# A minibinder for a winged helix-turn-helix protein

The starting design is a 94-residue minibinder that rests a loop and parts of two helices against its target, a winged helix-turn-helix domain-containing protein from Actinomycetes.

Starting design: SPSFLKARPGKSIFNNIDPKDPDMLEAMAEHLFNLRRNLIEESPGGFTLETFKKMLRAFGLDFSDKVVERIYKALLRPKDGKKEMAKRLKKIFQ

Target: MMWEEFDPDDGAPGYVHRRVTDHLGSVIEAQNLAPGTRLPGERALASMLGVSIGTVRRALEDLRRRGVVVTLRAKGTFVVAGLGGES

Folding the sequences together gives this model.
């Protein structure tokens, strides 16, 4: 699963930023990204996903609230810990 | 079954925090506040030293018992924002 394997216009229900949040979490989990891995920048993610940068920023905020990533000013967004097995 | 207990110990970027990096300390404070909130809202045991230790391990944080206890006590203080918590974290890790 790759970052750009997301279709914002596929007709799926729900807010696009939430679908982006779930997709980003799925990529982190599927690729088994290690803590400290730097995500693509916000502009790169927006381009890869075909969504606005505002949508990307909202999705990253949601991931931060879940404890999945952190954002360091001027440095980017990083995986904090791998996603555990969700039941 | 708890969904967040599968993270690996020692894998968090905060395990090697530099107490002279204020942006990292504030990021760590925000992260800890989110973990506390998740425990209060989602864990049957709430926010106790025991549940906090398990949560830290689940998120790859691997600190000594003394450091964990100092962080836990700092998180019990009411109304601290990220900057106040970052100052406490600086003191814990210097």

In the binder's loop, I13 lies against target P35, and F14 against target V70 and V80. Along helix 1, M24 meets target L72, H31 covers target G67 and V80, and N34 and R37 hydrogen-bond to the backbone of target R64 and R65, respectively. From helix 2, F59 reaches target G67.

All structures and binding effects here are computed predictions, not experimental findings. Each mutant is built from and compared with the reference, the best design so far. Residues belong to the binder unless marked as the target's.

## Mutant 1

Q: Loop residue K11 grazes target P35 and V80, while A27 and E30 in helix 1 graze target L72 and R64, respectively. Do K11R, A27E and E30A reduce binding?

A: Yes, predicted binding falls sharply. No reliable pose emerges, so contacts cannot show which change is responsible.

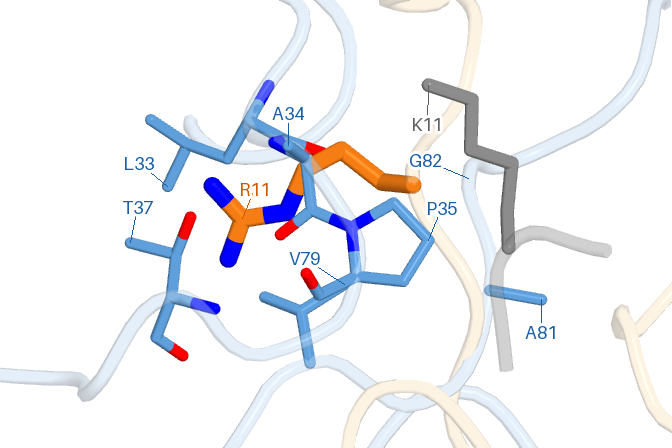
K11R overlaid on the reference pose near target P35 and A81, with the old side chain gray, the new one orange and target residues blue. Here and below, any dashes link polar atoms that lie close in one sampled model; the description keeps to bonds found in a majority of the models.

## Mutant 2

Q: Loop residues S3 and K6 brush target G84, and F59 rests on target G67. Would S3N, K6N and F59Y be a gain or a loss?

A: Neither, by prediction. The binder shifts, and Y59 hydrogen-bonds to the backbone of target G67 and also packs along target V80 to L83. D23 gains a salt bridge with target R73, while N3 and N6 make no lasting contact. Added contacts need not mean a better design.

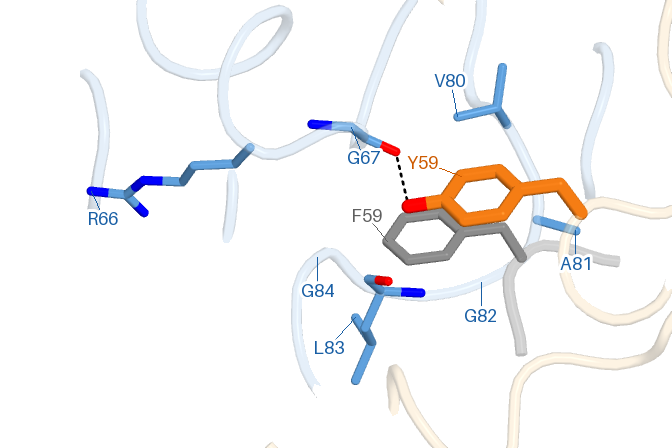
F59Y beside target G67 and V80 to L83.

## Mutant 3

Q: I13, in the loop, lies against target P35. Is the binder improved by I13T?

A: It appears not; modelled binding is far worse. The binder moves, and T13 meets target L72 instead. Smaller, more polar threonine probably cannot replace isoleucine's hydrophobic fit against the proline.

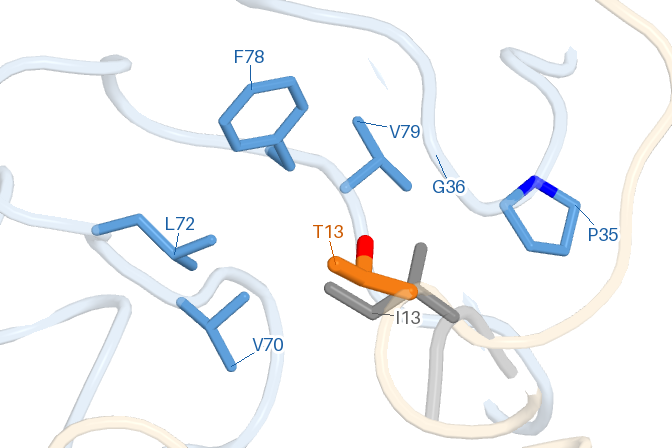
I13T with target P35, V70 and L72.

## Mutant 4

Q: S1, at the chain's tip, has no lasting target contact. What does S1T do to affinity?

A: It leaves predicted affinity about the same. T1 is also free of the target, which likely makes its extra methyl group unimportant.

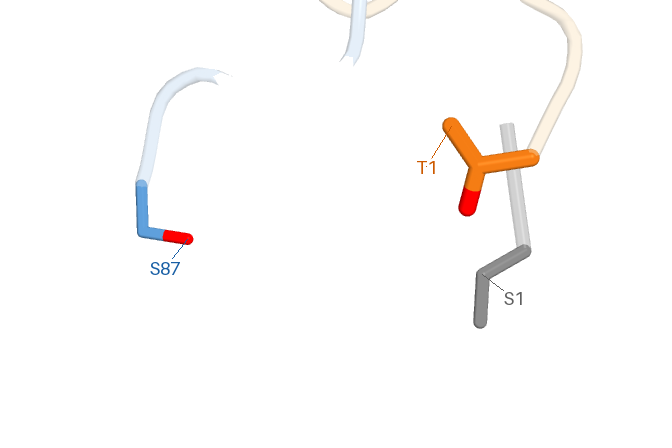
S1T with target S87.

## Mutant 5

Q: S3 and K6 brush target G84, and H31 in helix 1 covers target G67 and V80. Do S3N, K6E and H31F reduce binding?

A: No, predicted binding holds. The pose shifts and N3 and E6 are disengaged, but F31 keeps both of histidine's partners. Either flat ring seems able to lie over the backbone that glycine leaves exposed.

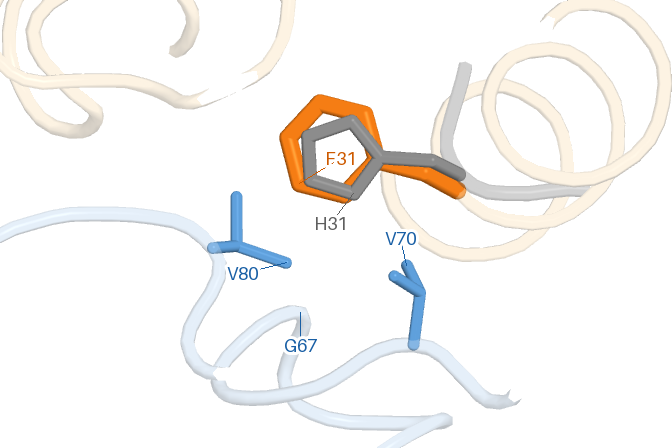
H31F with target G67, V70 and V80.

## Mutant 6

Q: H31 sits over target G67 and V80. Would H31T be a gain or a loss?

A: A predicted loss. T31 only skims target G67 and V70, and F14 loses target V70 as A27 picks it up. Threonine is probably too short to fill the space a ring occupies.

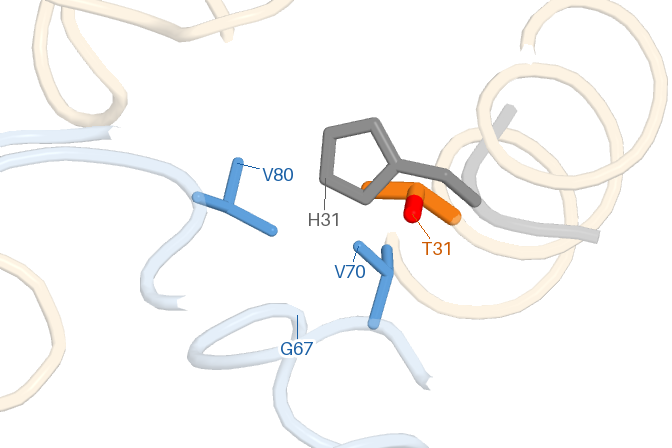
H31T with target G67, V70 and V80.

## Mutant 7

Q: In helix 1, D23 grazes target L72, and N34 bonds to target R64's backbone while leaning on target R65. F59 meets target G67. Is the binder improved by D23N, N34M and F59W?

A: It appears not; computed binding worsens greatly, with no dependable pose. Methionine lacks asparagine's hydrogen-bonding amide and tryptophan may crowd the site, but neither effect is isolated.

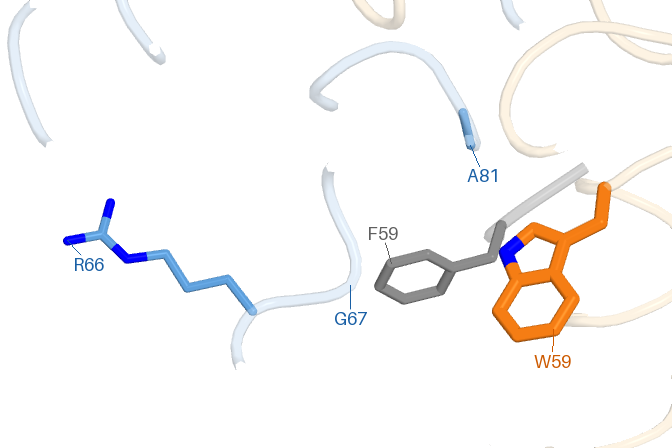
F59W overlaid on the reference pose near target R66, G67 and A81.

## Mutant 8

Q: Loop residue R8 skims target N32, M24 rests on target L72, and H31 covers target G67 and V80. What do R8H, M24L and H31M do to affinity?

A: They lower predicted affinity steeply. In a shifted pose, H8 has no stable partner, L24 only grazes target L72, and M31 moves to target P35. Losing the ring at 31 may contribute, though the changes cannot be separated.

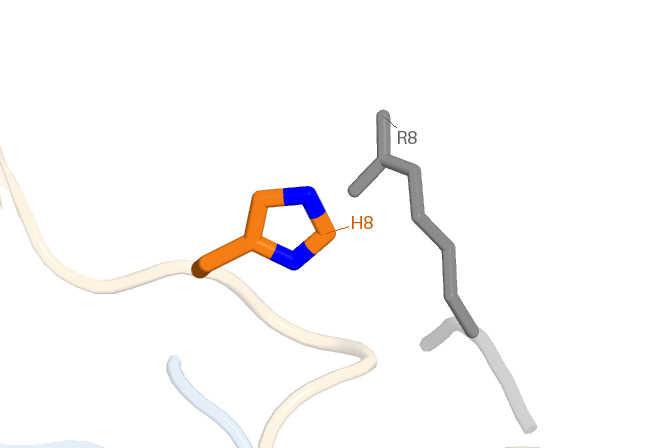
R8H, with the reference binder overlaid on the mutant's pose.

## Mutant 9

Q: E26 in helix 1 has no lasting target contact. Does E26L reduce binding?

A: No, modelled binding holds. L26 also stays clear, so its hydrophobic surface presumably finds nothing on the target to cover.

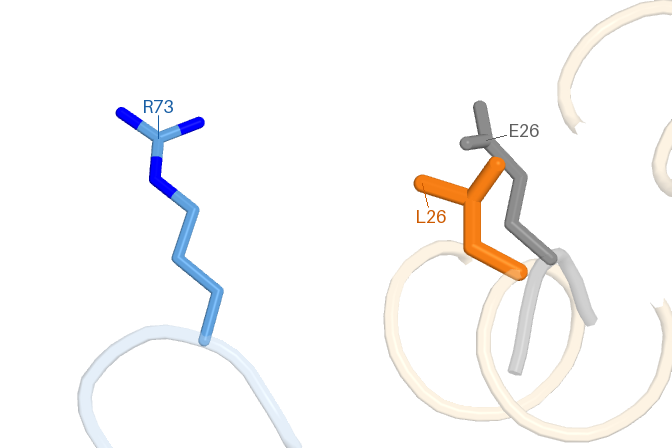
E26L with target R73.

## Mutant 10

Q: Among loop residues, K6 brushes target G84, K11 grazes target P35 and V80, and D21 has no stable partner. Would K6E, K11R and D21L be a gain or a loss?

A: A large predicted loss, without a reliable pose. K6E is tolerated in mutant 5, whereas K11R also appears in mutant 1. Arginine at 11 is therefore a suspect, though untested alone.

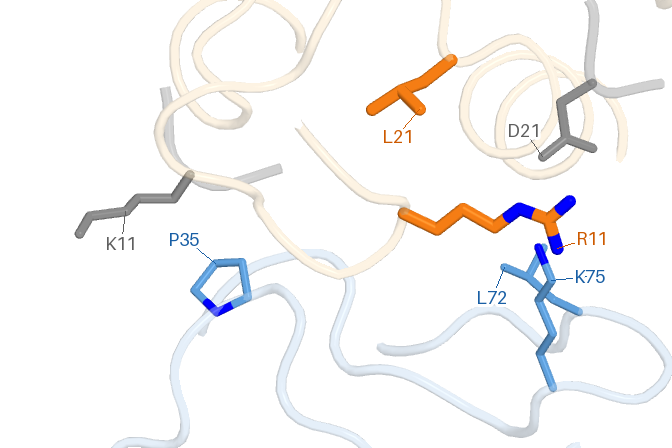
K11R and D21L overlaid on the reference pose near target P35, L72 and K75.

## Mutant 11

Q: H31 covers target G67 and V80, F59 also meets target G67, and N38 in helix 1 skims target R65 and R66. Is the binder improved by H31S, N38F and F59S?

A: It appears not; expected binding is much weaker and the placement is uncertain. Two small serines plausibly leave target G67 uncovered, although bulky F38 could also interfere.

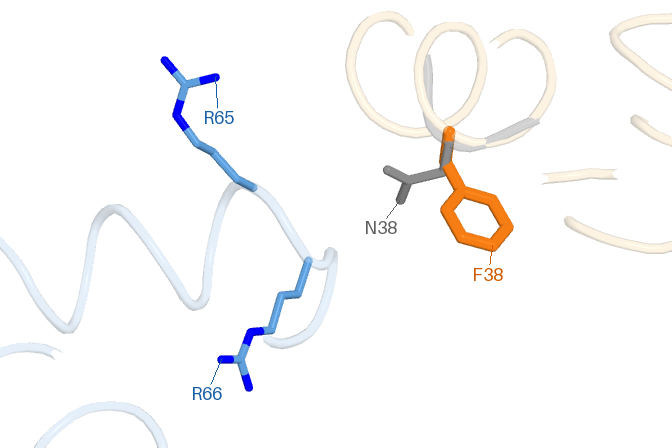
N38F overlaid on the reference pose near target R65 and R66.

## Mutant 12

Q: R8, in the loop, lightly touches target N32. What does R8A do to affinity?

A: It raises predicted affinity, and this mutant becomes the reference. The pose shifts, with A8 just reaching target P35. That contact explains little; removing a long, charged side chain may let the loop settle better.

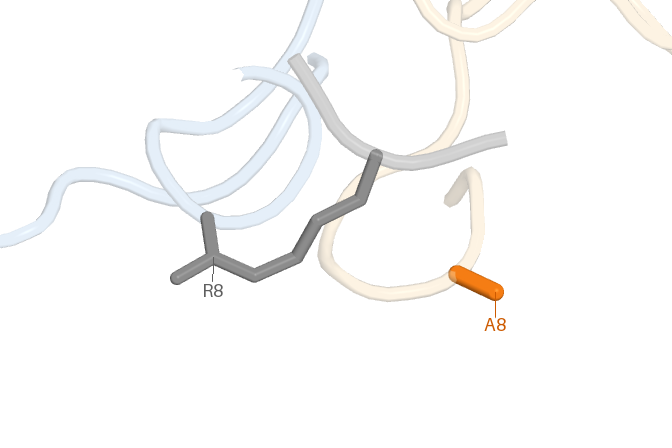
R8A, with the earlier binder overlaid on the mutant's pose.

## Mutant 13

Q: K11 now skims target P35 and V80 to G82. In helix 1, P22 has no stable partner and D23 grazes target L72 and R73. Do K11A, P22E and D23I reduce binding?

A: No, they increase predicted binding, and all three join R8A in the reference. The pose adjusts: I23 packs against target L72, A11 brushes target P35, V80 and A81, and E22 stays clear. Isoleucine plausibly suits the leucine better than aspartate does, but no single change can take the credit.

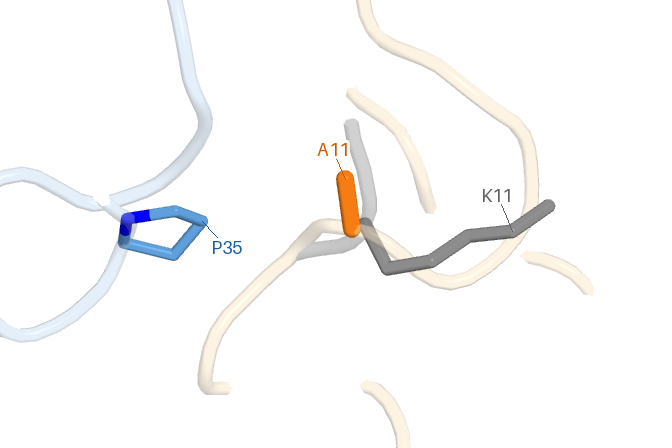
K11A with target P35.

## Mutant 14

Q: A58 in helix 2 makes no lasting target contact. Would A58S be a gain or a loss?

A: A large predicted loss. S58 stays off the target, yet the binder shifts: F14 leaves target V70 and V80, and I23 trades target L72 for target F78. A new backbone hydrogen bond between A11 and target G82 apparently cannot compensate. The contacts do not explain why serine prompts the move.

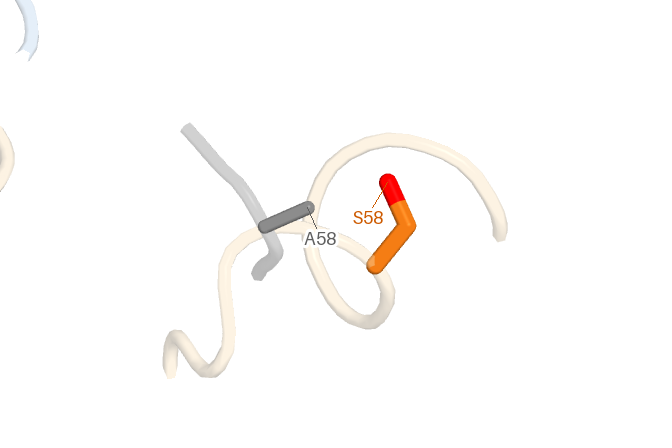
A58S, with no target residue near enough to draw.

## Mutant 15

Q: A27 in helix 1 lightly touches target V70 and L72. Is the binder improved by A27I?

A: It appears not; modelled binding is far worse. I27 packs against target V70, L72 and F78, but the pose shifts, pulling F14 off target V70 and V80 and I23 off target L72. The larger side chain probably acts as a wedge, costing more than it adds.

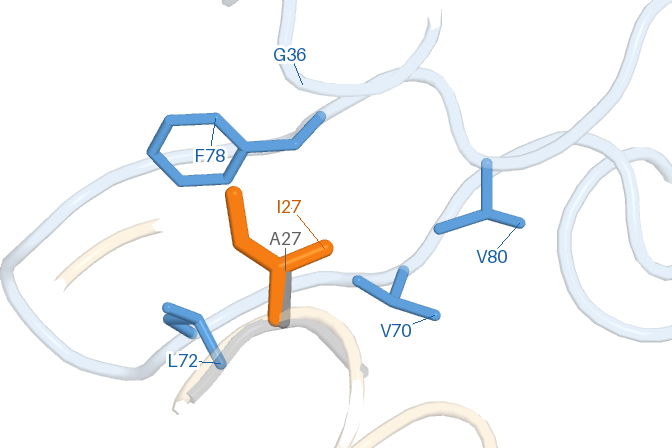
A27I near target V70, L72 and F78, with the reference binder overlaid on the mutant's pose.

## Mutant 16

Q: R57 in helix 2 has no stable target partner. What does R57K do to affinity?

A: It leaves computed affinity essentially unchanged. K57 keeps the positive charge and stays off the interface, which likely explains the tolerance.

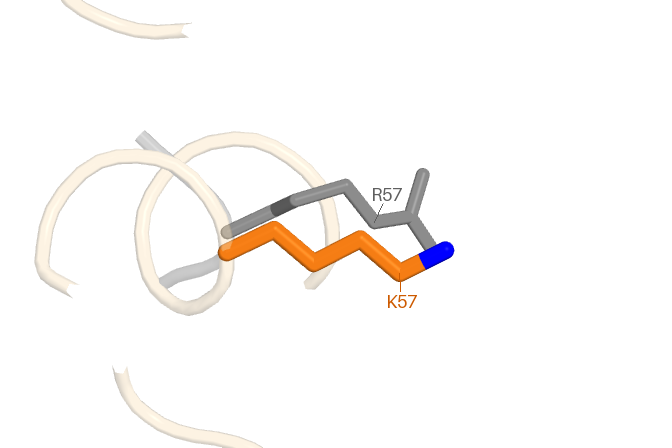
R57K, with no target residue in view.

## Mutant 17

Q: I23 rests on target L72, N38 now hydrogen-bonds to target R65's backbone, and F59 covers target R66 and G67. Do I23A, N38H and F59I reduce binding?

A: Yes, predicted binding drops greatly. A23 only skims target L72 and R73, H38 loses the hydrogen bond, and I59 merely grazes target A81. Target V80 also loses its backbone bond with I13 and its packing with F14. Any of these losses may contribute, despite a new salt bridge between D21 and target K75.

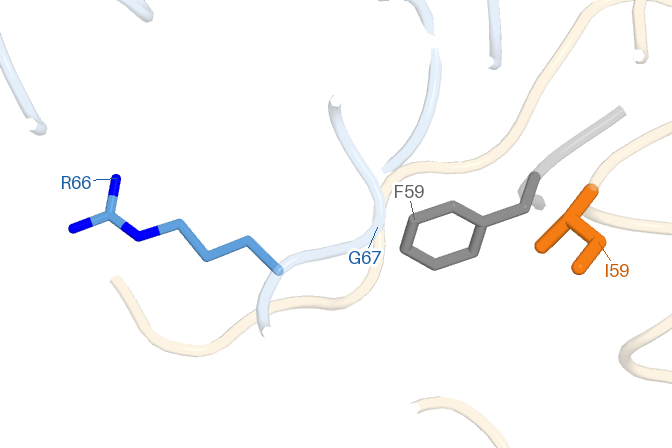
F59I with target R66 and G67.

## Mutant 18

Q: G45, in the loop between helices 1 and 2, has no lasting target contact. Would G45D be a gain or a loss?

A: A large modelled loss. The pose shifts although D45 stays clear, so contacts offer no explanation. The turn may need a backbone shape that glycine adopts more easily.

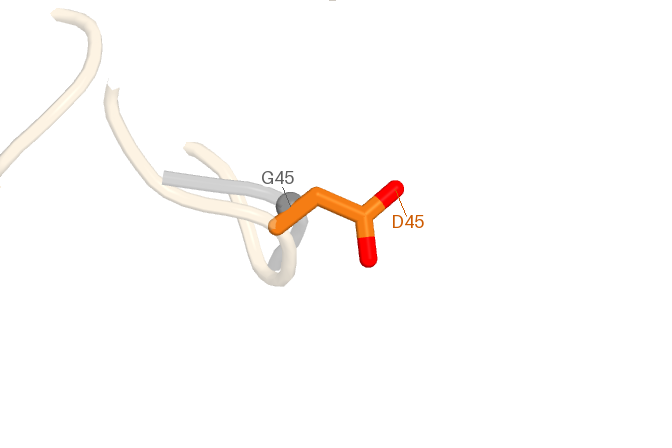
G45D, with the reference binder overlaid on the mutant's pose.

## Mutant 19

Q: K54, M55 and A58 in helix 2 all lack stable target contacts. Is the binder improved by K54A, M55R and A58S?

A: It appears not; predicted binding hardly changes. None of the new residues engages the target. Since A58S alone is damaging, its neighbours may offset it, though the contacts do not show how.

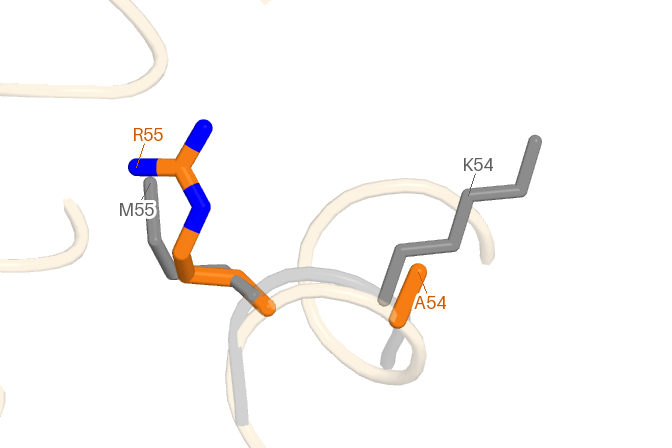
K54A and M55R, with no target residue in view.

## The final design and what the target wants

The best design is mutant 13, carrying R8A, K11A, P22E and D23I. It is predicted to bind far better than the starting design, and its interface is modelled with confidence.

Final design: SPSFLKAAPGASIFNNIDPKDEIMLEAMAEHLFNLRRNLIEESPGGFTLETFKKMLRAFGLDFSDKVVERIYKALLRPKDGKKEMAKRLKKIFQ

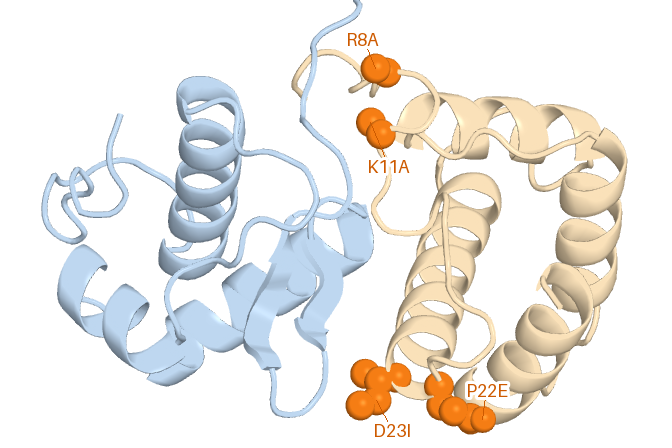
The final complex, with the target pale blue, the binder pale orange and side chains that differ from the start as orange spheres.

The predictions favor hydrophobic cover for target P35 and the target's strand residues V70, L72 and V80. I13 and F14 supply it from the loop, with I13 also pairing backbones with target V80, and I23 and M24 supply it from helix 1. Over target G67, they favor flat rings: histidine or phenylalanine at 31, and phenylalanine or tyrosine at 59.

Polar contacts border this patch. The amide-bearing N34 and N38 hydrogen-bond to the backbone of target R64 and R65. K6 and E26 form salt bridges with target E86 and R73, although both tolerate replacement in the starting design.

The predictions also favor alanine at 8 and 27, possibly alanine at 11, and glycine at 45. They argue against threonine at 13 or 31, extra bulk at 27, A58S on its own and, less certainly, arginine at 11. New contacts are a poor trade when they pull F14 and I23 away from their hydrophobic partners.